# Edits to a nanobody modelled against the nitrite reductase subunit NirD

Target, the nitrite reductase small subunit NirD from Glutamicibacter: MSTQIEEDTSEATLSLEPLCRSAELERGWGEALWLETTQLALFRTEEDAFFATSHHCPTSGAKVMARGILGDTVVDGDSVATVACPLHKEVYRLDTGECLNADSLPLPVQRLMEIEGQLWMEQIK

Starting nanobody (VHH): QVQLQESGGGLVQAGGSLRLSCAASGSIPVYNIWTWYRQAPGKQREWVATMYSDGSTKYASSVEGRFTLSRDNAKNTVYLQMNSLKPEDTAVYYCNLKNVLGDYWGQGTQVTVSS

Predicted starting complex, target first:
Amino acid sequence: MSTQIEEDTSEATLSLEPLCRSAELERGWGEALWLETTQLALFRTEEDAFFATSHHCPTSGAKVMARGILGDTVVDGDSVATVACPLHKEVYRLDTGECLNADSLPLPVQRLMEIEGQLWMEQIK
Amino acid sequence: QVQLQESGGGLVQAGGSLRLSCAASGSIPVYNIWTWYRQAPGKQREWVATMYSDGSTKYASSVEGRFTLSRDNAKNTVYLQMNSLKPEDTAVYYCNLKNVLGDYWGQGTQVTVSS
Repeated sequence: MSTQIEEDTSEATLSLEPLCRSAELERGWGEALWLETTQLALFRTEEDAFFATSHHCPTSGAKVMARGILGDTVVDGDSVATVACPLHKEVYRLDTGECLNADSLPLPVQRLMEIEGQLWMEQIK
Repeated sequence: QVQLQESGGGLVQAGGSLRLSCAASGSIPVYNIWTWYRQAPGKQREWVATMYSDGSTKYASSVEGRFTLSRDNAKNTVYLQMNSLKPEDTAVYYCNLKNVLGDYWGQGTQVTVSS
């Protein structure tokens, strides 16, 4: 048995927050979901990638992002999934939240995990 | 409840360096957008730098090349390394964290750069 010197580690504890079943989301569309006291917009792309965003449009504050228009674009040679605000057409990257076509505050986003038909949001405790 | 704690501010002579920290307590999603703002007395709050969820960064032109964002996801902490400080960098620096669950602000940390 080897003896280890105690190391100072600051490892995060990860947990999964259940959201909904993947089958509840139509490909190419978003749906609003209440999680405790916050509304999320959940999206399923045509390629079966799943994302959450804030339901609030960063520019107007209106709770409209679940009706956002999914798309894609090329950023630095890579295809990137996007969502456009339905009111003002600001386009946000779903991987970073950055707005691509205006000087807007970013849209909070989160890639979701699908495990056996269940969607999960990964959290750090 | 998520709370942000800033640290690392202080008094430094022009040309010096400081490293600001902003640590989030409580449970947060793994995807976060971190932004630093600053406000000097009698001035409007100004954007300084943003780190997006993928770790990519953008900086205000007044600080680009002198300030660097970094993060430690295991500690839910972002850092602002401030080099080649100038008197015009004197301000209260505020940390902002946005994620799908909320929008959180620290109380600010004072940075004073003497000439």

The site combined target strands, including V109–R111 and M121–I124, with the loops at D95–E98 and L105–P108. In the starting design, the binder's CDR1 formed backbone hydrogen bonds with target E122 and I124, CDR2 lay against target T96 and E98, and CDR3 reached a largely nonpolar patch around target L40, P108 and M121.

Nothing was measured in a laboratory: all structures and outcomes were computed. Residues are numbered sequentially along each chain, not by an antibody scheme. Each design was made from the best one so far, the incumbent, and compared with it.

## CDR1 and CDR3 on the target strands

When introduced into the starting nanobody, Y31L had no clear effect on predicted binding and was not kept. In CDR1, Y31 had rested against target Q110 and R111, with a hydrogen bond from its backbone to Q110. Leucine retained only the packing on Q110, which suggested that the aromatic ring was dispensable.

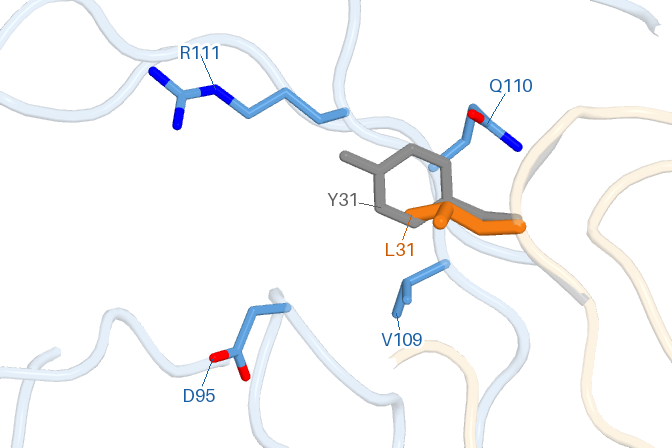
Y31L beside target V109, Q110 and R111, with the old side chain in gray, the new one in orange and target residues in blue. Throughout, dashed lines are the polar contacts of just the one model drawn; the text goes by what most predictions agree on, which may be fewer bonds.

L101Y, in CDR3, was probably a neutral change by prediction, and the incumbent stood. Leucine had touched target M121. Tyrosine also reached target L35, T38 and L40, and its backbone hydrogen-bonded to T38. Meanwhile CDR1 gained some contacts and lost others, including the bond from binder S27 to target I124. A wider footprint at this position brought no evident net benefit.

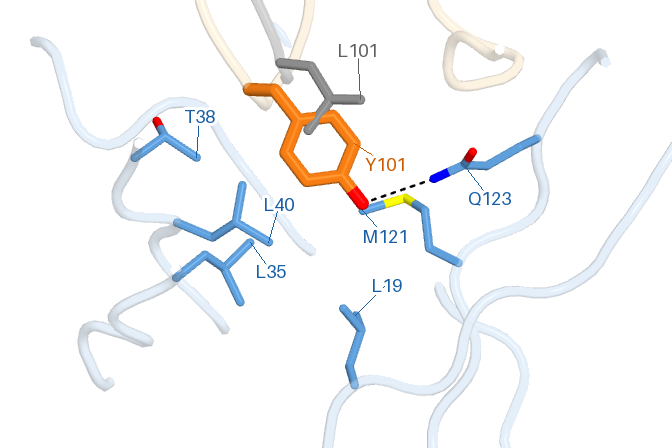
L101Y with target L35, T38, L40 and M121.

## CDR2 and the loop around target T96

The Y52R design was compared with the incumbent, and its predicted binding was judged equivalent, so it was not adopted. Tyrosine had lain against target T96, E98 and P106, whereas arginine only grazed T96 and formed no salt bridge with E98. New hydrogen bonds from binder V30 to target Q110 and from binder Y31 to target T96 may have offset the loss.

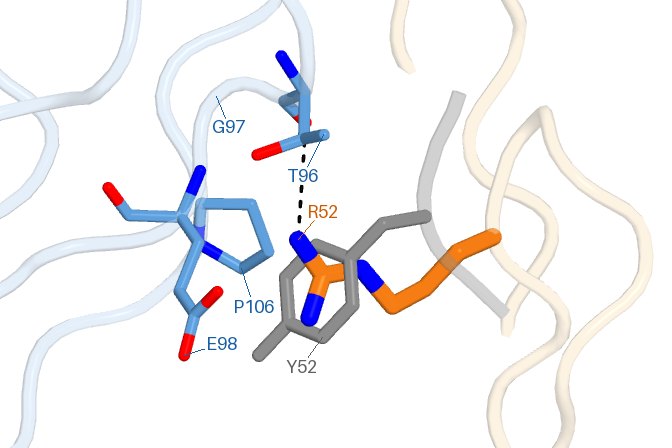
Y52R with target T96, G97, E98 and P106.

When S53D was modelled, the complex was destabilized, and the edit was dropped. Serine had sat against target T96, but aspartate found no lasting contact. A negative charge may have been unwelcome next to binder D54, which was already close to the acidic target D95.

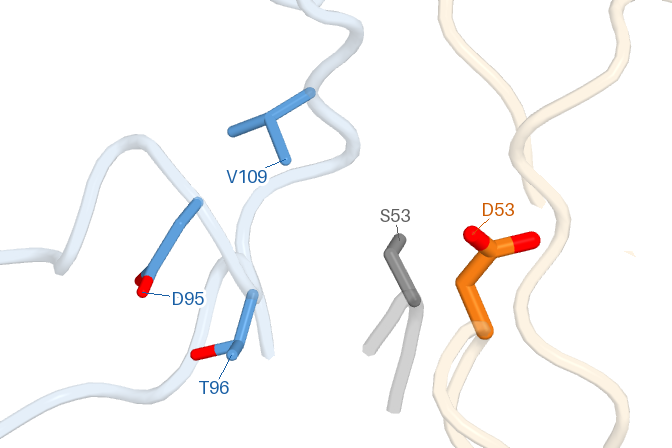
S53D with target D95, T96 and V109.

## CDR3 around target P108

Introducing V100Y severely impaired predicted binding, and the incumbent was retained. Valine had nestled among target L40, A52, T53, P108, V109 and Q110. With tyrosine, the binder could not be placed reliably, so no new contacts could be read. A plausible explanation is that a space suited to a small branched side chain could not admit a large ring.

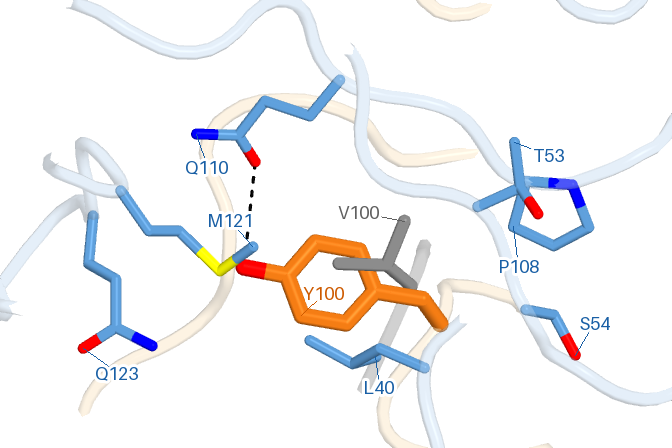
V100Y with target L40, T53, P108 and Q110.

N99S probably made a worse binder, according to the prediction, and was discarded. Both asparagine and serine merely brushed target P108, although the binder's framework residue N76 lost its contact with target I124. The local contacts did not explain the decline; the asparagine may have helped to shape CDR3.

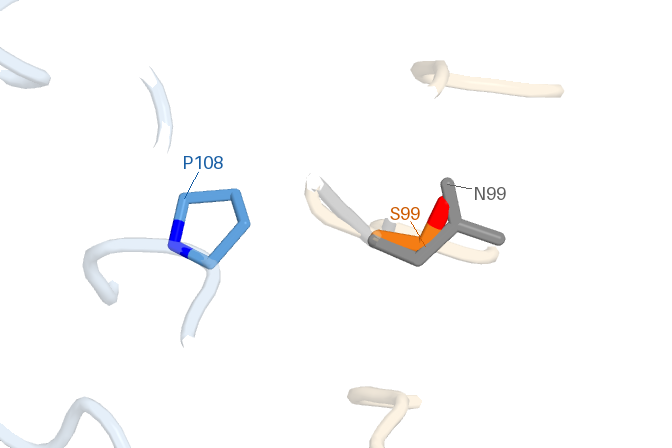
N99S with target P108.

## The flanks of CDR1

Set against the incumbent, the G26Y design was judged worse in predicted binding and was not kept. Glycine had made glancing contact with target I124, and tyrosine made no consistent contact. Binder S27 lost its hydrogen bond to target I124, binder S53 its packing on target T96, and binder K58 its salt bridge to target E98. Glycine permits backbone angles that other residues disfavor, so replacing it may have altered how the nanobody sat.

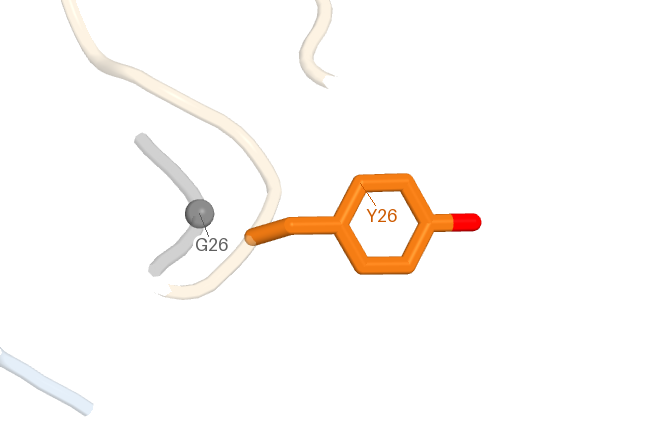
G26Y, with no target residue near enough to be drawn.

When Y31D was modelled, the complex was stabilized, and this design became the incumbent. Aspartate preserved both the packing on target Q110 and the hydrogen bond from its own backbone to that residue. In place of the tyrosine's packing on target R111, it hydrogen-bonded to the R111 backbone. A short carboxylate is a good acceptor for a backbone amide, and this bond, which leucine had not made, may have accounted for the gain in this setting.

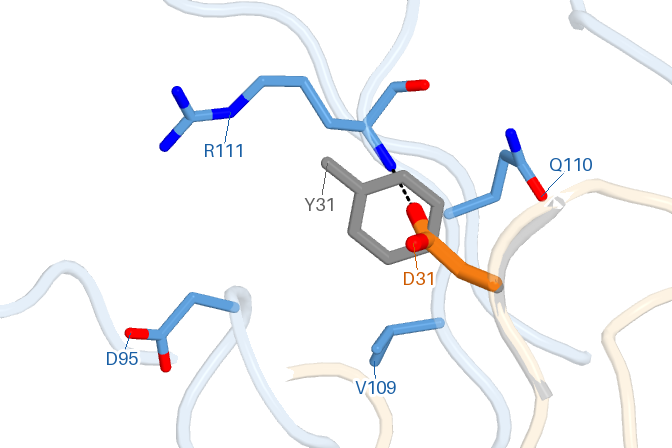
Y31D with target D95, V109, Q110 and R111.

## The target loops and C-terminal segment

Added to the Y31D incumbent, Y52H impaired predicted binding and was rejected. Histidine gave up the tyrosine's packing on target T96 and E98 and only skimmed target P106. Binder V30 gained contacts with target Q110, but binder D31 lost its bond to target R111, and binder D54 and V100 each lost some packing. Since arginine had shed similar local contacts without penalty, these wider shifts or the different residue at binder position 31 may have mattered.

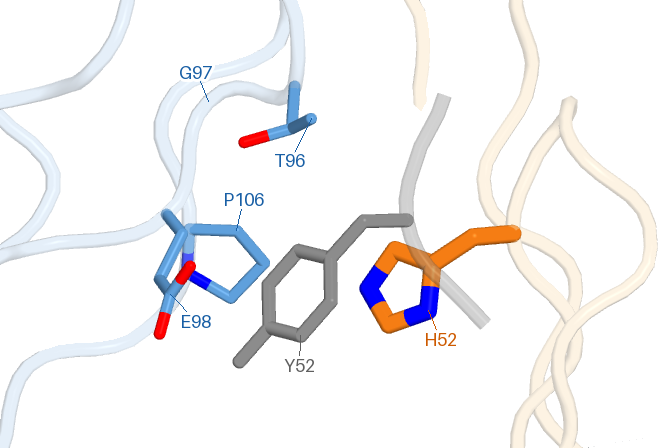
Y52H with target T96, G97, E98 and P106.

S27G was predicted to be roughly neutral and was not carried forward. In the incumbent, this CDR1 serine leaned on target K125, while glycine made only marginal contact with target I124 and K125. The serine side chain apparently contributed little at the end of the target chain.

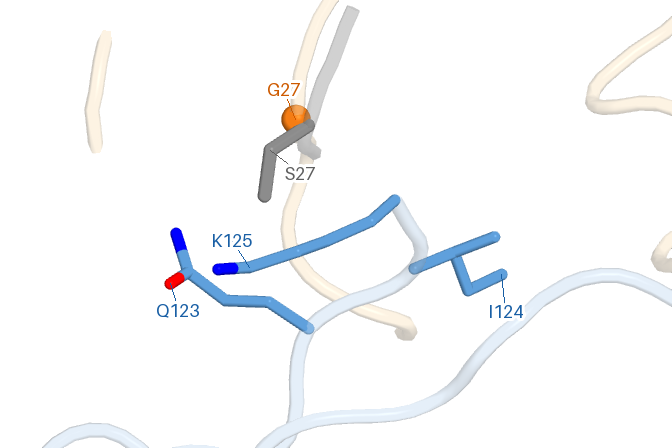
S27G with target Q123, I124 and K125.

The design carrying K98E in CDR3 was judged worse than the incumbent in predicted binding and was set aside. Glutamate settled against target P108, which lysine had scarcely reached, and the backbone of binder L101 gained a hydrogen bond to target T38. However, the salt bridge between binder K58 and target E98 disappeared. That loss, or the extra negative charge facing an acidic target, may have outweighed the added contacts.

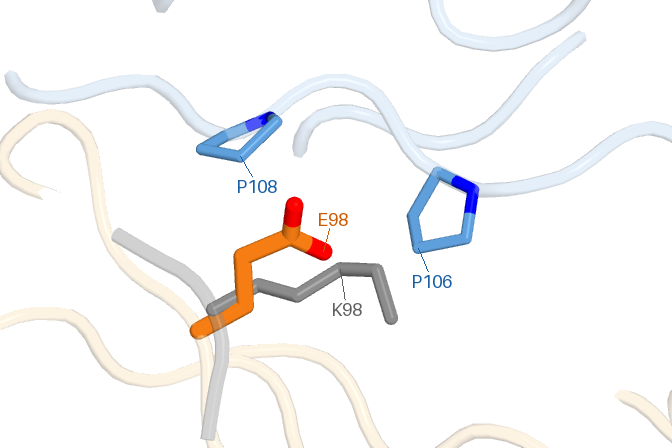
Binder edit K98E with target P106 and P108.

When P29H was modelled, the stability of the complex was essentially unaffected, and the incumbent stayed. Proline had contacted target M121; histidine instead hydrogen-bonded to target Q110 and lay against target Q123. Binder Y37 and K98 gained packing on target L105 and P108, respectively, but the CDR1 backbone bonds to target E122 and I124 were lost. One set of interactions seemed to have been traded for another of similar value.

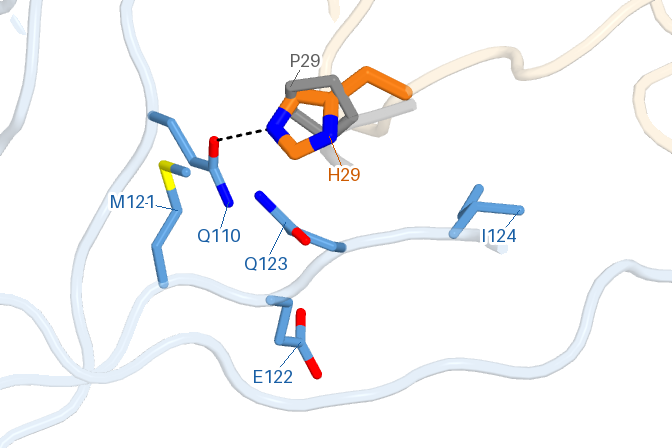
P29H with target Q110 and M121–I124.

When introduced into the incumbent, K98Q had no appreciable effect on predicted binding and was not retained. Like lysine, glutamine stayed at the fringe of target P108, and it also brushed target P106. The positive charge therefore seemed unnecessary, and the K98E penalty more likely came from adding an acid than from removing a base.

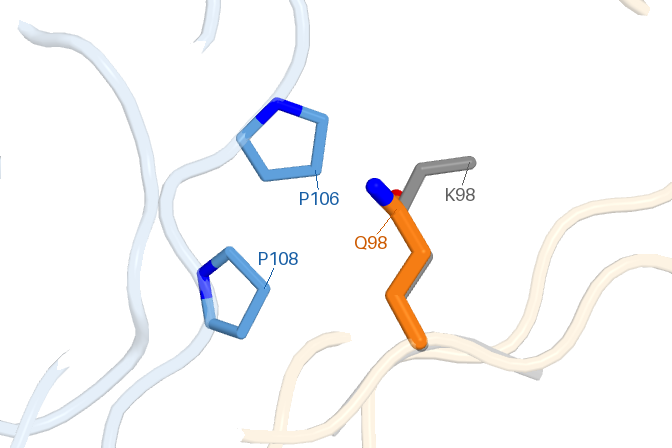
Binder edit K98Q with target P106 and P108.

Y52W was predicted to make a far worse binder and was discarded. Tryptophan still met target T96 and E98 but lost the tyrosine's contact with target P106. Target Q110 also lost its hydrogen bond from the backbone of binder D31 and its packing with binder V100. Histidine had disturbed these same binder residues, suggesting that a differently shaped ring here could unsettle both CDR1 and CDR3.

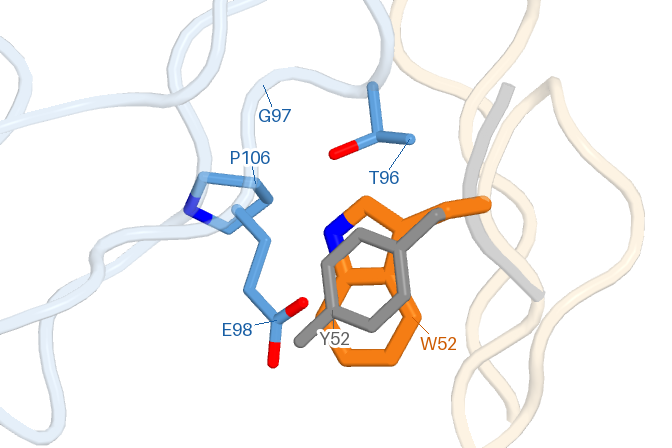
Y52W with target T96, G97, E98 and P106.

Compared with the incumbent, the D54W design was judged far worse in predicted binding and was dropped. Aspartate had rested on target T96, whereas the tryptophan design yielded no trustworthy arrangement of the complex. The indole may have been too bulky for this CDR2 turn, but there were no contacts to confirm that.

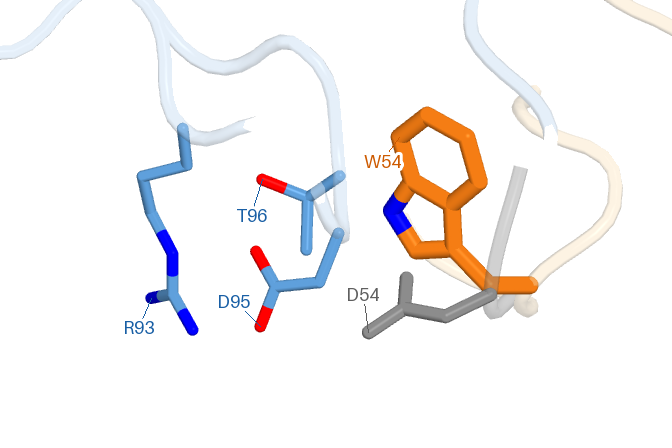
D54W with target R93, D95 and T96.

## CDR1 at target I124 and R111

When I28M was modelled, the complex was stabilized, and Y31D+I28M became the incumbent. Isoleucine had engaged target I124 through a hydrogen bond between the two backbones. Methionine kept that bond and added packing against the same residue. Its longer, unbranched side chain probably reached a nonpolar surface that isoleucine could not.

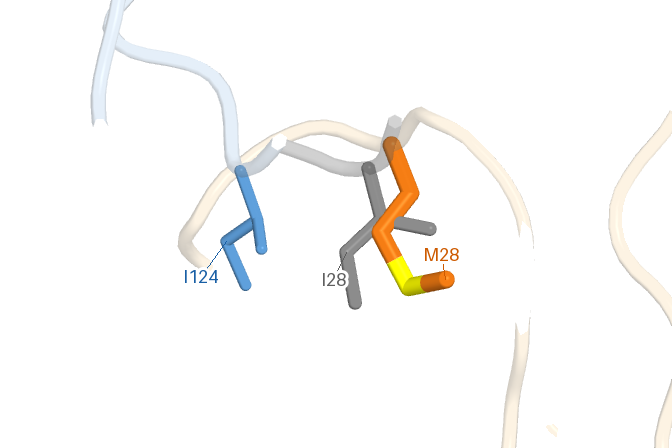
I28M with target I124.

Introduced into this incumbent, the reversion D31Y left predicted binding about the same, so D31 remained. Here aspartate had packed against target Q110 and bonded to the backbone of target R111. Tyrosine lost that bond but lay along target V109, Q110 and R111, with its backbone bonded to Q110. At target T96, binder S53 gained a hydrogen bond and binder Y52 lost its packing. The earlier advantage of aspartate was thus not evident alongside M28 and may have depended on the rest of the loop.

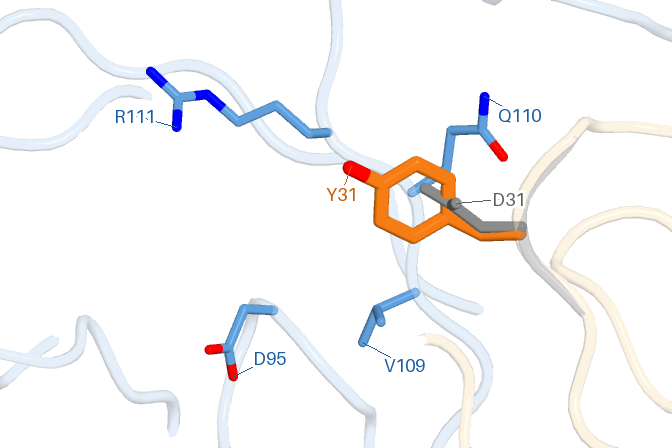
D31Y with target D95, V109, Q110 and R111.

## The interface as a whole

The best design overall was Y31D+I28M. It was predicted to bind far better than the starting nanobody, and its interface was modelled with confidence.

Final sequence: QVQLQESGGGLVQAGGSLRLSCAASGSMPVDNIWTWYRQAPGKQREWVATMYSDGSTKYASSVEGRFTLSRDNAKNTVYLQMNSLKPEDTAVYYCNLKNVLGDYWGQGTQVTVSS

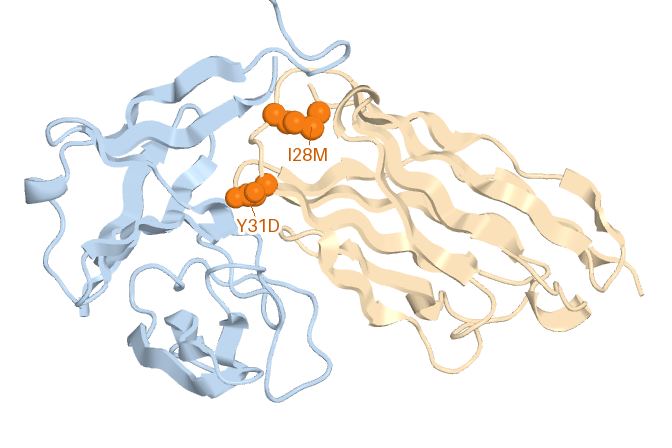
The whole final complex, with the target in pale blue, the binder in pale orange and the side chains changed by Y31D+I28M as orange spheres.

The predictions favored a binder whose CDR1 backbone paired with target I124 and E122 through positions 28 and 30, with a flexible nonpolar side chain at 28 to cover I124. At binder position 31, an aspartate able to bond to the backbone of target R111 was favored, although tyrosine did about as well once M28 was present. In CDR3, the compact V100 occupied the patch around target L40 and P108, while position 101 accepted leucine or tyrosine against target M121. In CDR2, nothing tried surpassed tyrosine at 52, serine at 53 and aspartate at 54 on the target T96 loop, alongside the salt bridge from binder K58 to target E98.

The predictions disfavored large aromatic residues at binder positions 26, 54 and 100, histidine or tryptophan at 52, new acidic residues at 53 or 98, and serine at 99. Added contacts alone were not enough: the favored edits each supplied a local interaction while leaving the CDR1 backbone pairing and the V100 packing in place.